# Nanobody contacts with a Streptomyces phosphopantetheinyl transferase

This site on the Streptomyces 4'-phosphopantetheinyl transferase Sfp mixes acidic, basic and hydrophobic side chains. A binder must cover the nonpolar surface while supplying partners for the charges it shields from water.

Target: MSAAAVVGGDPVTGTADVWLLPEHAIDAFAAECGGEGLLSEDERTRMARLLRPADRKRFLARRMLCRFALSARTGRPLGEWRFTIAPHGRPEPEPGTDGLRFSLADTRGLVVCAVTAGRACGIDVEQTSVSAESAHHISRFFASEELLELSALDPDALVARVGELWVLKEAYLKAQGTGLHRSLAGFSFAPRGPTGAGRITVRDSVRPGAWTFELFRPGPDHLVALAVEGDDRAAVRQTWLTGSGKPTDPRRGDGP

Starting nanobody: DVQLVESGGGLVQPGGSLRLSCAASGRAFIGRAMGWFRQAPGKEREFVVAINFLGSTDDAVSLEGRFTISRDNAKNTVYLQINSLRPEDTAVYYCASSVSRSLSGAALEDNYEYWGQGTLVTVSS

A model of the two together, with the target as the first chain:
Amino acid sequence: MSAAAVVGGDPVTGTADVWLLPEHAIDAFAAECGGEGLLSEDERTRMARLLRPADRKRFLARRMLCRFALSARTGRPLGEWRFTIAPHGRPEPEPGTDGLRFSLADTRGLVVCAVTAGRACGIDVEQTSVSAESAHHISRFFASEELLELSALDPDALVARVGELWVLKEAYLKAQGTGLHRSLAGFSFAPRGPTGAGRITVRDSVRPGAWTFELFRPGPDHLVALAVEGDDRAAVRQTWLTGSGKPTDPRRGDGP
Amino acid sequence: DVQLVESGGGLVQPGGSLRLSCAASGRAFIGRAMGWFRQAPGKEREFVVAINFLGSTDDAVSLEGRFTISRDNAKNTVYLQINSLRPEDTAVYYCASSVSRSLSGAALEDNYEYWGQGTLVTVSS
């Protein structure tokens, strides 16, 4: 047995690590990780231009979380990561991460990061408060097969399903790196059964391929989707970061 | 051709209210998160609030709920309702269109690719 994957790693190559950092835990997490001391001068300059304390805090959380997630997978010390900034503000690790992929997302209250080895990945998080009016308008931009599913749902179920489709579509497109170049109508997720159980699958005639999806609610206010290239049903390991260094079980959703 | 055009600025009294509008071309609007930023005289431009295509919002608690964003997808228009105006709210207000559908990183100017020319709001003392 080699010493590979000692830092939170799993020797199964298909495992996707998902880290969840609630906003209330950021200060404690920063104290554990070194806080602003981990940031490059460029990152410090960008953060300083954010005048609201909450925005600065989320910026710091994003930059610490990606470092932490990559280090947990590789064993590389937190301070050794270097990033370049893509034209639209997305951080990218410098070359030499040997096929590691990561995706970040945040919204009010939660920052999330996914890391995979060699497989494209995308993660997205959304708040669950969507009006029926917004849900109806947005659904018009989904695939015809999805509209057919939605047309059969009660109003409350329709709103919930639109939220699920939205965050799944965002995660999928992030994993592909296509951004706004692809229409949300250009691929379709299969209908969910009455229980919502079973595999989440996508039909995409333009970009055919195998994908693993997960959809989960880490707390009452958030919905998270993960997309990972490949259909080998790799384990998805979810970890809540509560500060003070002790993860909690994400399935419980640490509330107040 | 991509355009964002703000309107609705003007001179208001403290305690008053104002509604700003941002008319967007379809390419700058459909499927995109939209944001409002402001720049007071002699200051850096700062994030105010954002809304995604789904209608979720990201607003700063420090603005005390005085700023409410909304969008009318049928008209390709984003609004900013400003209530209980204070002299420190005097600024040029900019509408911006994100490179993303989501609110992730919404406060970062680098995540916005289209910007309006701005509309001036002046709150007199």

All structures and changes in binding described here come from computation, not measurement. Each design makes one change to the nanobody and is compared with the running best, initially the starting sequence. Numbering is sequential along each chain, rather than by an antibody scheme.

## CDR3 and CDR2 contacts

The first design changes Ser104→Ile in CDR3, where serine hydrogen-bonds to target Arg62 and Asp106 and lies against Ala105. This is predicted to impair binding severely. No reliable binding geometry emerges, possibly because a branched hydrocarbon crowds this polar spot and cannot replace the hydroxyl's bonds.

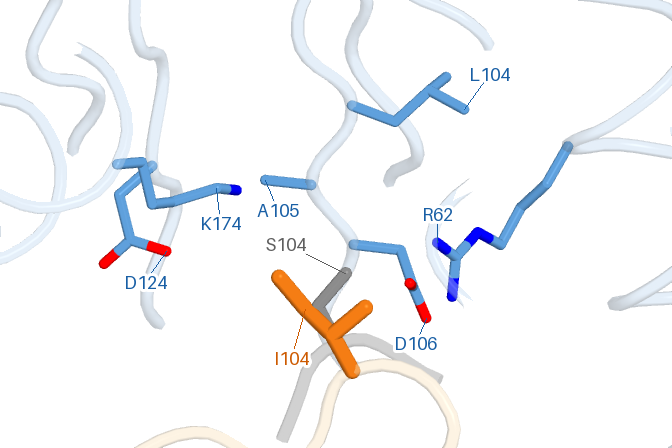
Ser104→Ile near target Arg62, Ala105 and Asp106, with the old side chain gray, the new one orange and target residues blue. Each close-up shows one of several predicted models, with close polar atoms joined by dashes; a bond that most other predictions lack is treated as absent in the text.

In CDR2, Gly55→Leu adds a side chain to a residue that only grazes target Ser134. The change is predicted to be neutral and is not kept. Leucine rests on Ser134, but covering a small polar residue probably offers little hydrophobic reward.

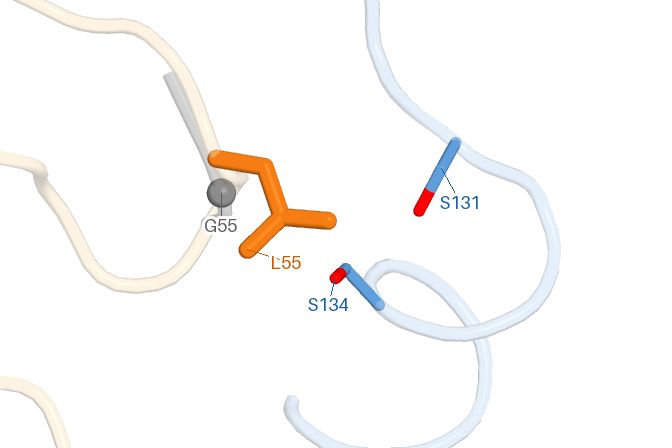
Gly55→Leu beside target Ser131 and Ser134.

Phe53→Val removes a CDR2 ring that contacts target Ile138, Phe141 and Trp166. The modelled interaction stays about as strong, and the running best is unchanged. Valine still reaches Ile138 and Trp166 but not Phe141, suggesting that the ring brings little net benefit.

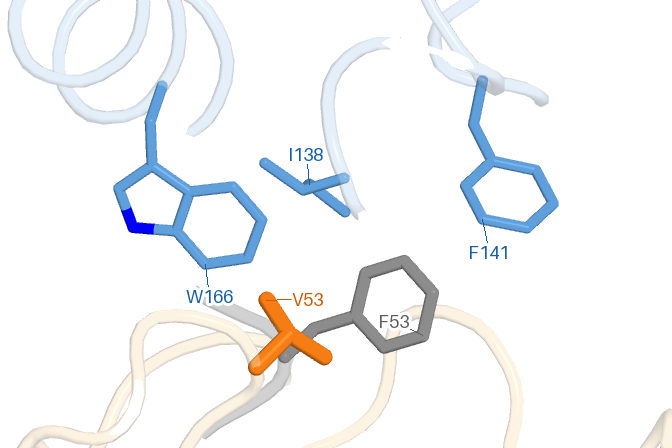
Phe53→Val against target Ile138, Phe141 and Trp166.

Val99→Trp enlarges a CDR3 residue resting on target His88. It is expected neither to help nor to hurt, so valine stays. Tryptophan also rests on His88, and its extra surface apparently finds no new partner.

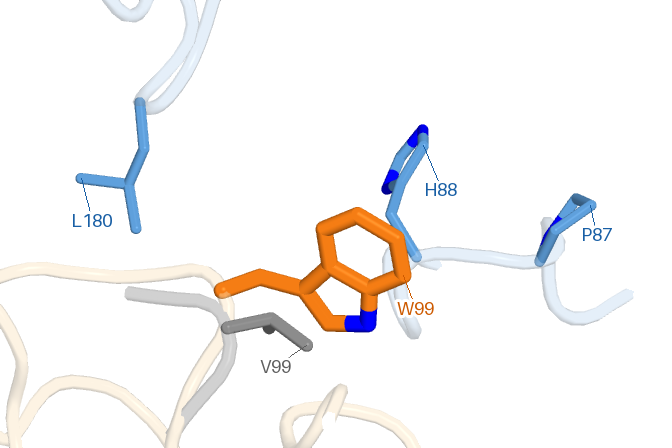
Val99→Trp near target Pro87, His88 and Leu180.

CDR2 Ser56 lies at the fringe of target Glu126, Gln127 and Ser129, and the next design changes it, Ser56→Asn. This is predicted to strengthen binding and becomes the running best. Asparagine hydrogen-bonds to Glu126, Ser129 and the Gln127 backbone, while the nanobody's Thr57 backbone also bonds to Gln127. The longer amide, both donor and acceptor, probably reaches polar partners that serine could not.

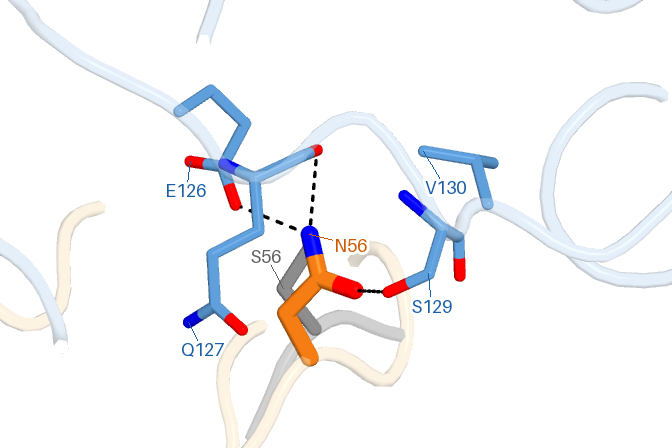
Ser56→Asn beside target Glu126, Gln127 and Ser129.

## CDR3 along the helices and central strand

Leu108→Pro replaces a side chain nestled against target Leu50 and Phe59. The modelled interaction gets weaker. Proline keeps the Phe59 contact but leaves Leu50 to the nanobody's Ala107, and Asn56 loses its bond to target Ser129. Shorter reach and a constrained backbone may both contribute.

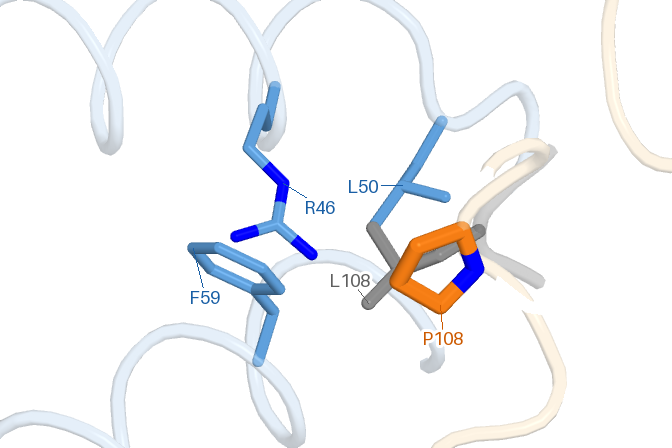
Leu108→Pro near target Arg46, Leu50 and Phe59.

Arg101→Ala truncates a residue that forms a salt bridge with target Glu170, lies along Trp166, Leu180 and Leu184, and hydrogen-bonds to the Gly179 and Arg182 backbones. The change is predicted to be strongly deleterious. Alanine still touches Trp166 and Glu170, but the salt bridge, leucine contacts and bonds to that loop disappear. Arginine's long stem and guanidinium tip probably anchor CDR3 together.

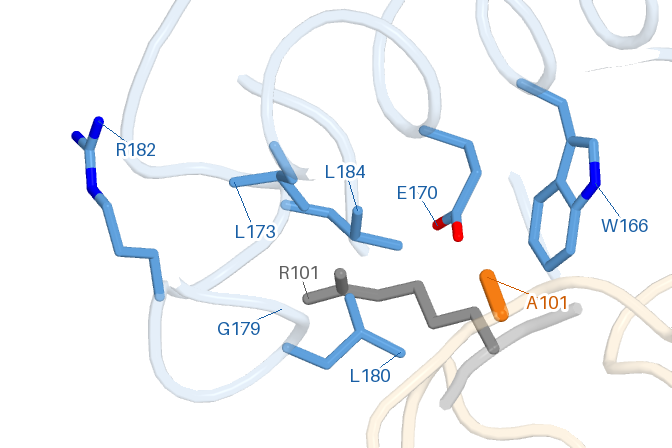
Arg101→Ala among target Trp166, Glu170, Leu180, Arg182 and Leu184.

Ser104→Gly removes a side chain that, in the running best, touches target Ala105 and bonds to the Asp106 backbone. This is expected to hurt binding. Glycine makes only marginal contact with Arg62 and Asp106, and the nanobody's Gly105 loses its backbone bond to Asp106. Smallness alone seems insufficient, with the hydroxyl probably helping to position the loop.

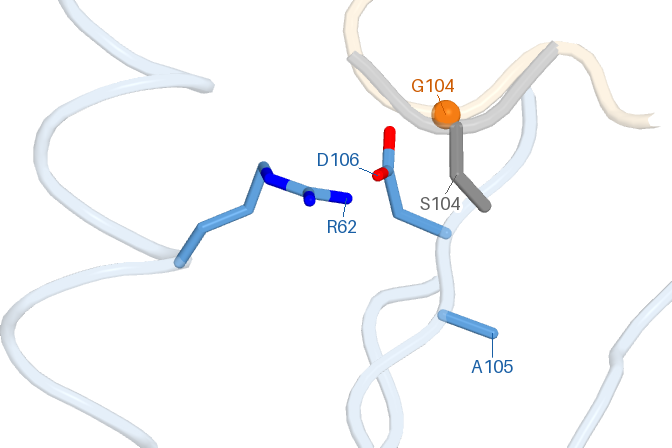
Ser104→Gly beside target Arg62, Ala105 and Asp106.

## The Val130 and Leu50 surfaces

Leu54→Asn makes a polar residue of the CDR2 leucine that contacts target Glu126, Val130, Ile138 and Trp166. Binding is predicted to weaken sharply. The complex has no dependable model, so new contacts are unknown, but an amide is probably a poor match for this largely hydrophobic pocket.

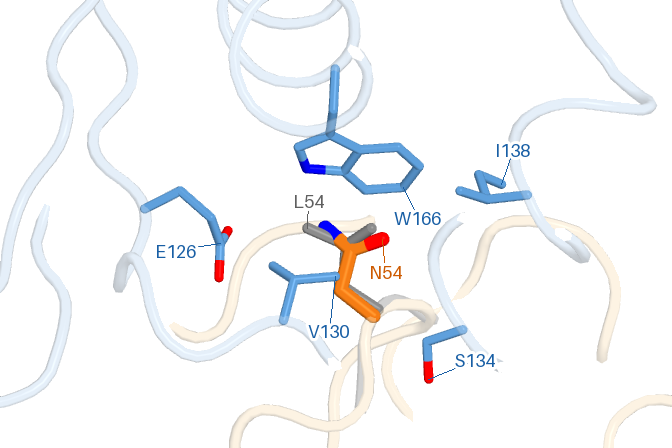
Leu54→Asn, overlaid on the earlier design's pose, near target Val130, Ile138 and Trp166.

In CDR3, Ala107→Gly deletes a methyl group resting on target Asp55. The change is predicted to impair binding. Glycine merely brushes Leu50, and the nanobody's Val48 loses its backbone bond to target Arg52. The methyl may both fill a small gap and limit loop flexibility.

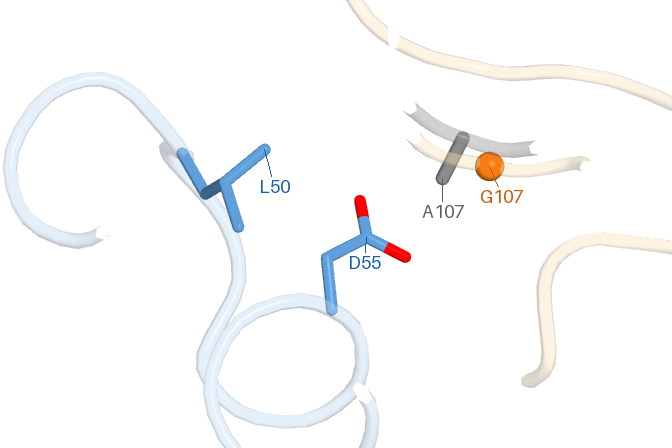
Ala107→Gly near target Leu50 and Asp55.

Leu54→His puts an imidazole in place of the leucine lying against target Val130, Ile138 and Trp166. The modelled interaction gets much weaker. Histidine bonds to Glu126 and still touches Val130, but loses Ile138 and Trp166. The nanobody also shifts, giving up framework contacts with target Leu51 and Arg52. As with asparagine, a polar group seems unable to substitute for leucine's hydrophobic fit.

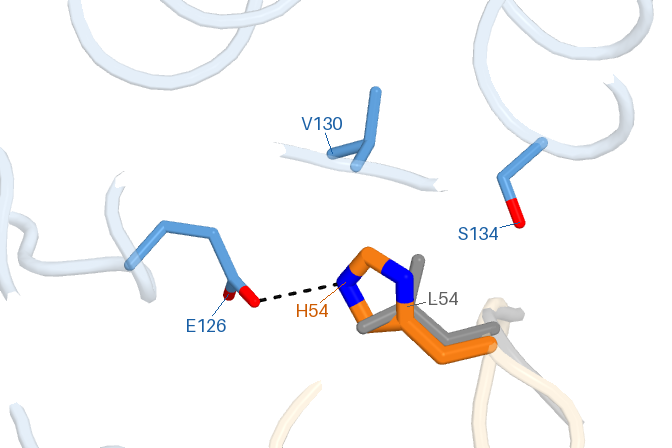
Leu54→His near target Glu126, Val130 and Ser134, with the old binder overlaid on the new pose.

## Around the acidic residues

Gly105→Trp adds bulk to a CDR3 residue whose backbone bonds to target Asp106. This is predicted to be deleterious. The indole contacts target Phe59, Arg62, Arg63 and Arg90, but the backbone bond goes, as do CDR2 bonds to Ser129 and Ser134. Accommodating the ring may cost more than its new contacts repay.

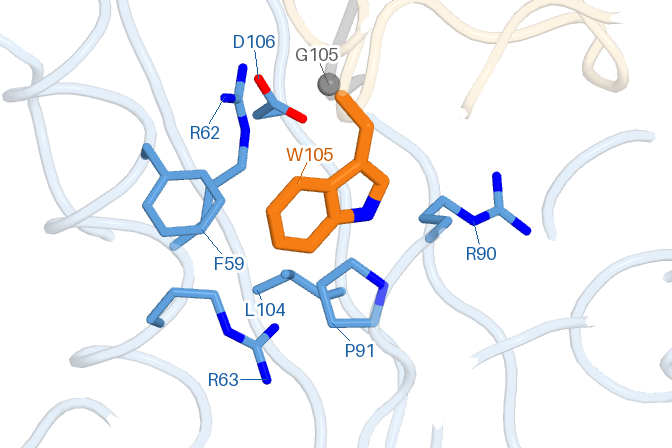
Gly105→Trp among target Phe59, Arg62, Arg63, Arg90 and Asp106.

Arg101→Lys retains the positive charge of the residue that pairs with target Glu170 and reaches Leu180 and Leu184. It is expected to hurt binding greatly. Lysine still touches Trp166 and Glu170, but forms its salt bridges with Asp124 and Glu126, abandoning the leucines and the Gly179 and Arg182 backbones. Together with the alanine result, this suggests that arginine's reach and hydrogen-bonding geometry matter beyond its charge.

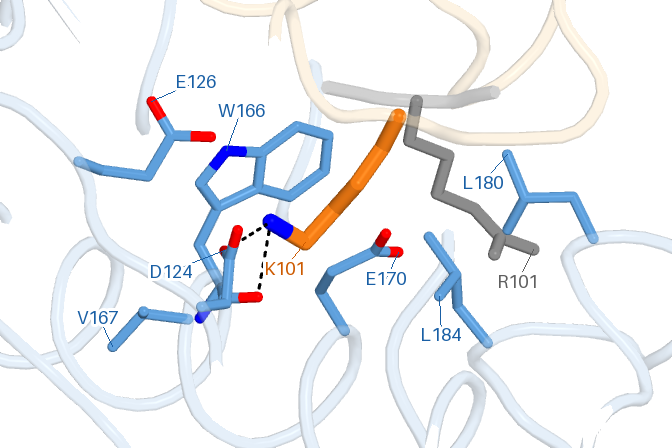
Arg101→Lys near target Asp124, Glu126, Trp166 and Glu170.

Ser104→Arg introduces a long cation where serine meets target Ala105 and the Asp106 backbone. The change is predicted to weaken binding drastically. No trustworthy pose is found, despite the acidic residues nearby. The three substitutions here suggest a tight space that suits a small hydroxyl and tolerates its removal better than added bulk.

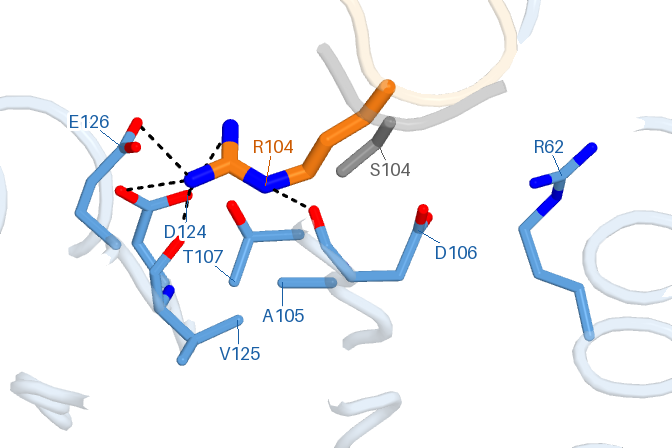
Ser104→Arg near target Arg62, Asp106, Asp124 and Glu126.

Asp59→Arg reverses a CDR2 charge that paired with target Arg108 in the starting design but only skirts it in the running best. The modelled interaction weakens. The new arginine also stays at the edge of Arg108, while framework contacts around target Arg52 rearrange. Repulsion between like charges is plausible, although such slight contact does not establish the cause.

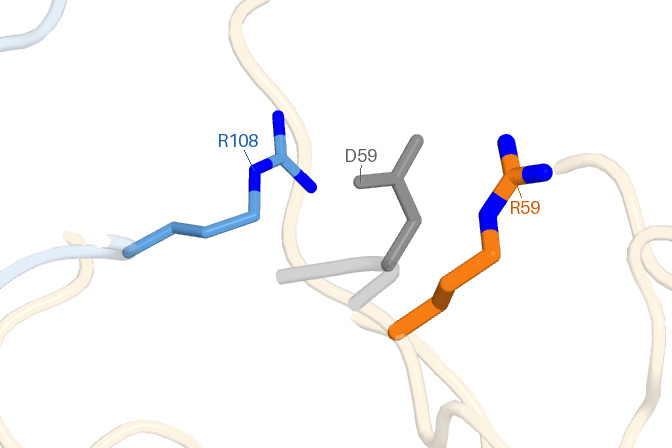
Asp59→Arg beside target Arg108.

## The Phe141 and Trp166 patch

Phe53→Gly removes the whole side chain, which in the running best contacts target His137, Ile138, Phe141 and Trp166. This is predicted to improve binding, and it joins Asn56 in the running best. Glycine has only glancing contact with Ser134, Ile138 and Trp166, so the contacts do not explain the gain. Since valine was neutral, glycine's backbone freedom may be what helps CDR2 settle.

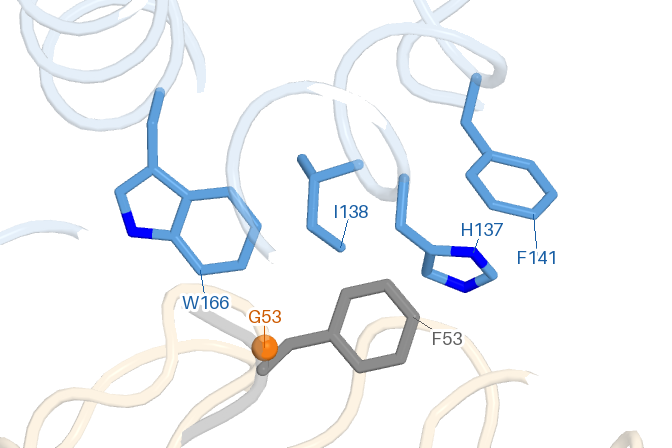
Phe53→Gly near target His137, Ile138, Phe141 and Trp166.

In CDR1, Gly31→Leu extends a residue that scarcely reaches target Trp166 and Leu180. The change is predicted to be beneficial and is carried forward. Leucine lies against Phe141 and Leu184, probably burying hydrophobic surface that glycine left uncovered. It may use room freed at nanobody position 53, but it is not tested with phenylalanine present.

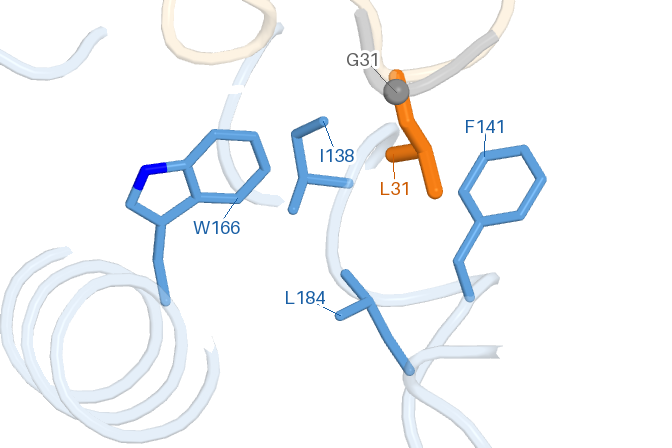
Gly31→Leu against target Ile138, Phe141, Trp166 and Leu184.

## What the target asks of a binder

The best design overall combines Gly31→Leu, Phe53→Gly and Ser56→Asn. It has a confidently modelled interface and is predicted to bind much more strongly than the starting nanobody.

Final nanobody: DVQLVESGGGLVQPGGSLRLSCAASGRAFILRAMGWFRQAPGKEREFVVAINGLGNTDDAVSLEGRFTISRDNAKNTVYLQINSLRPEDTAVYYCASSVSRSLSGAALEDNYEYWGQGTLVTVSS

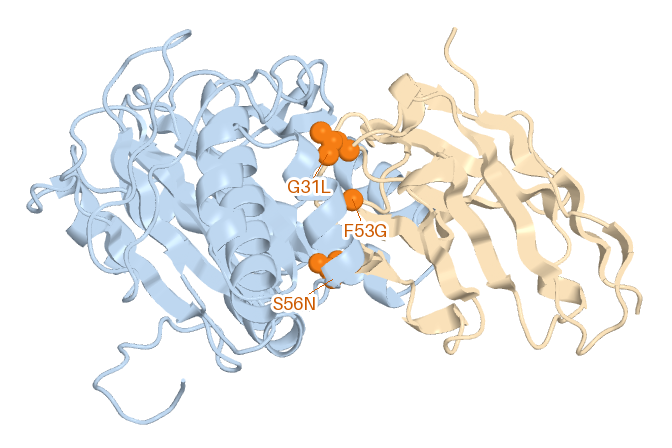
The final complex, with the target pale blue, the nanobody pale orange and side chains that differ from the start as orange spheres.

The predictions favor an interface built on three nanobody residues: Arg101, spanning target Glu170 and the loop around Leu180; Leu54, set against Val130, Ile138 and Trp166; and a small, hydrogen-bonding Ser104 beside Asp106. Around them, they favor an amide at position 56 for target Glu126, Gln127 and Ser129, leucine at 31 for Phe141 and Leu184, and glycine at 53. They also support keeping the nanobody's Asp59, Gly105, Ala107 and Leu108.

The changes to avoid, by these predictions, are bulk at nanobody positions 104 and 105, polar replacements for Leu54, lysine or alanine at 101, glycine at 104 or 107, proline at 108 and a positive charge at 59. Larger side chains at 55 and 99 bring no expected gain, so added hydrophobic surface appears most useful where it meets a nonpolar patch with room to receive it.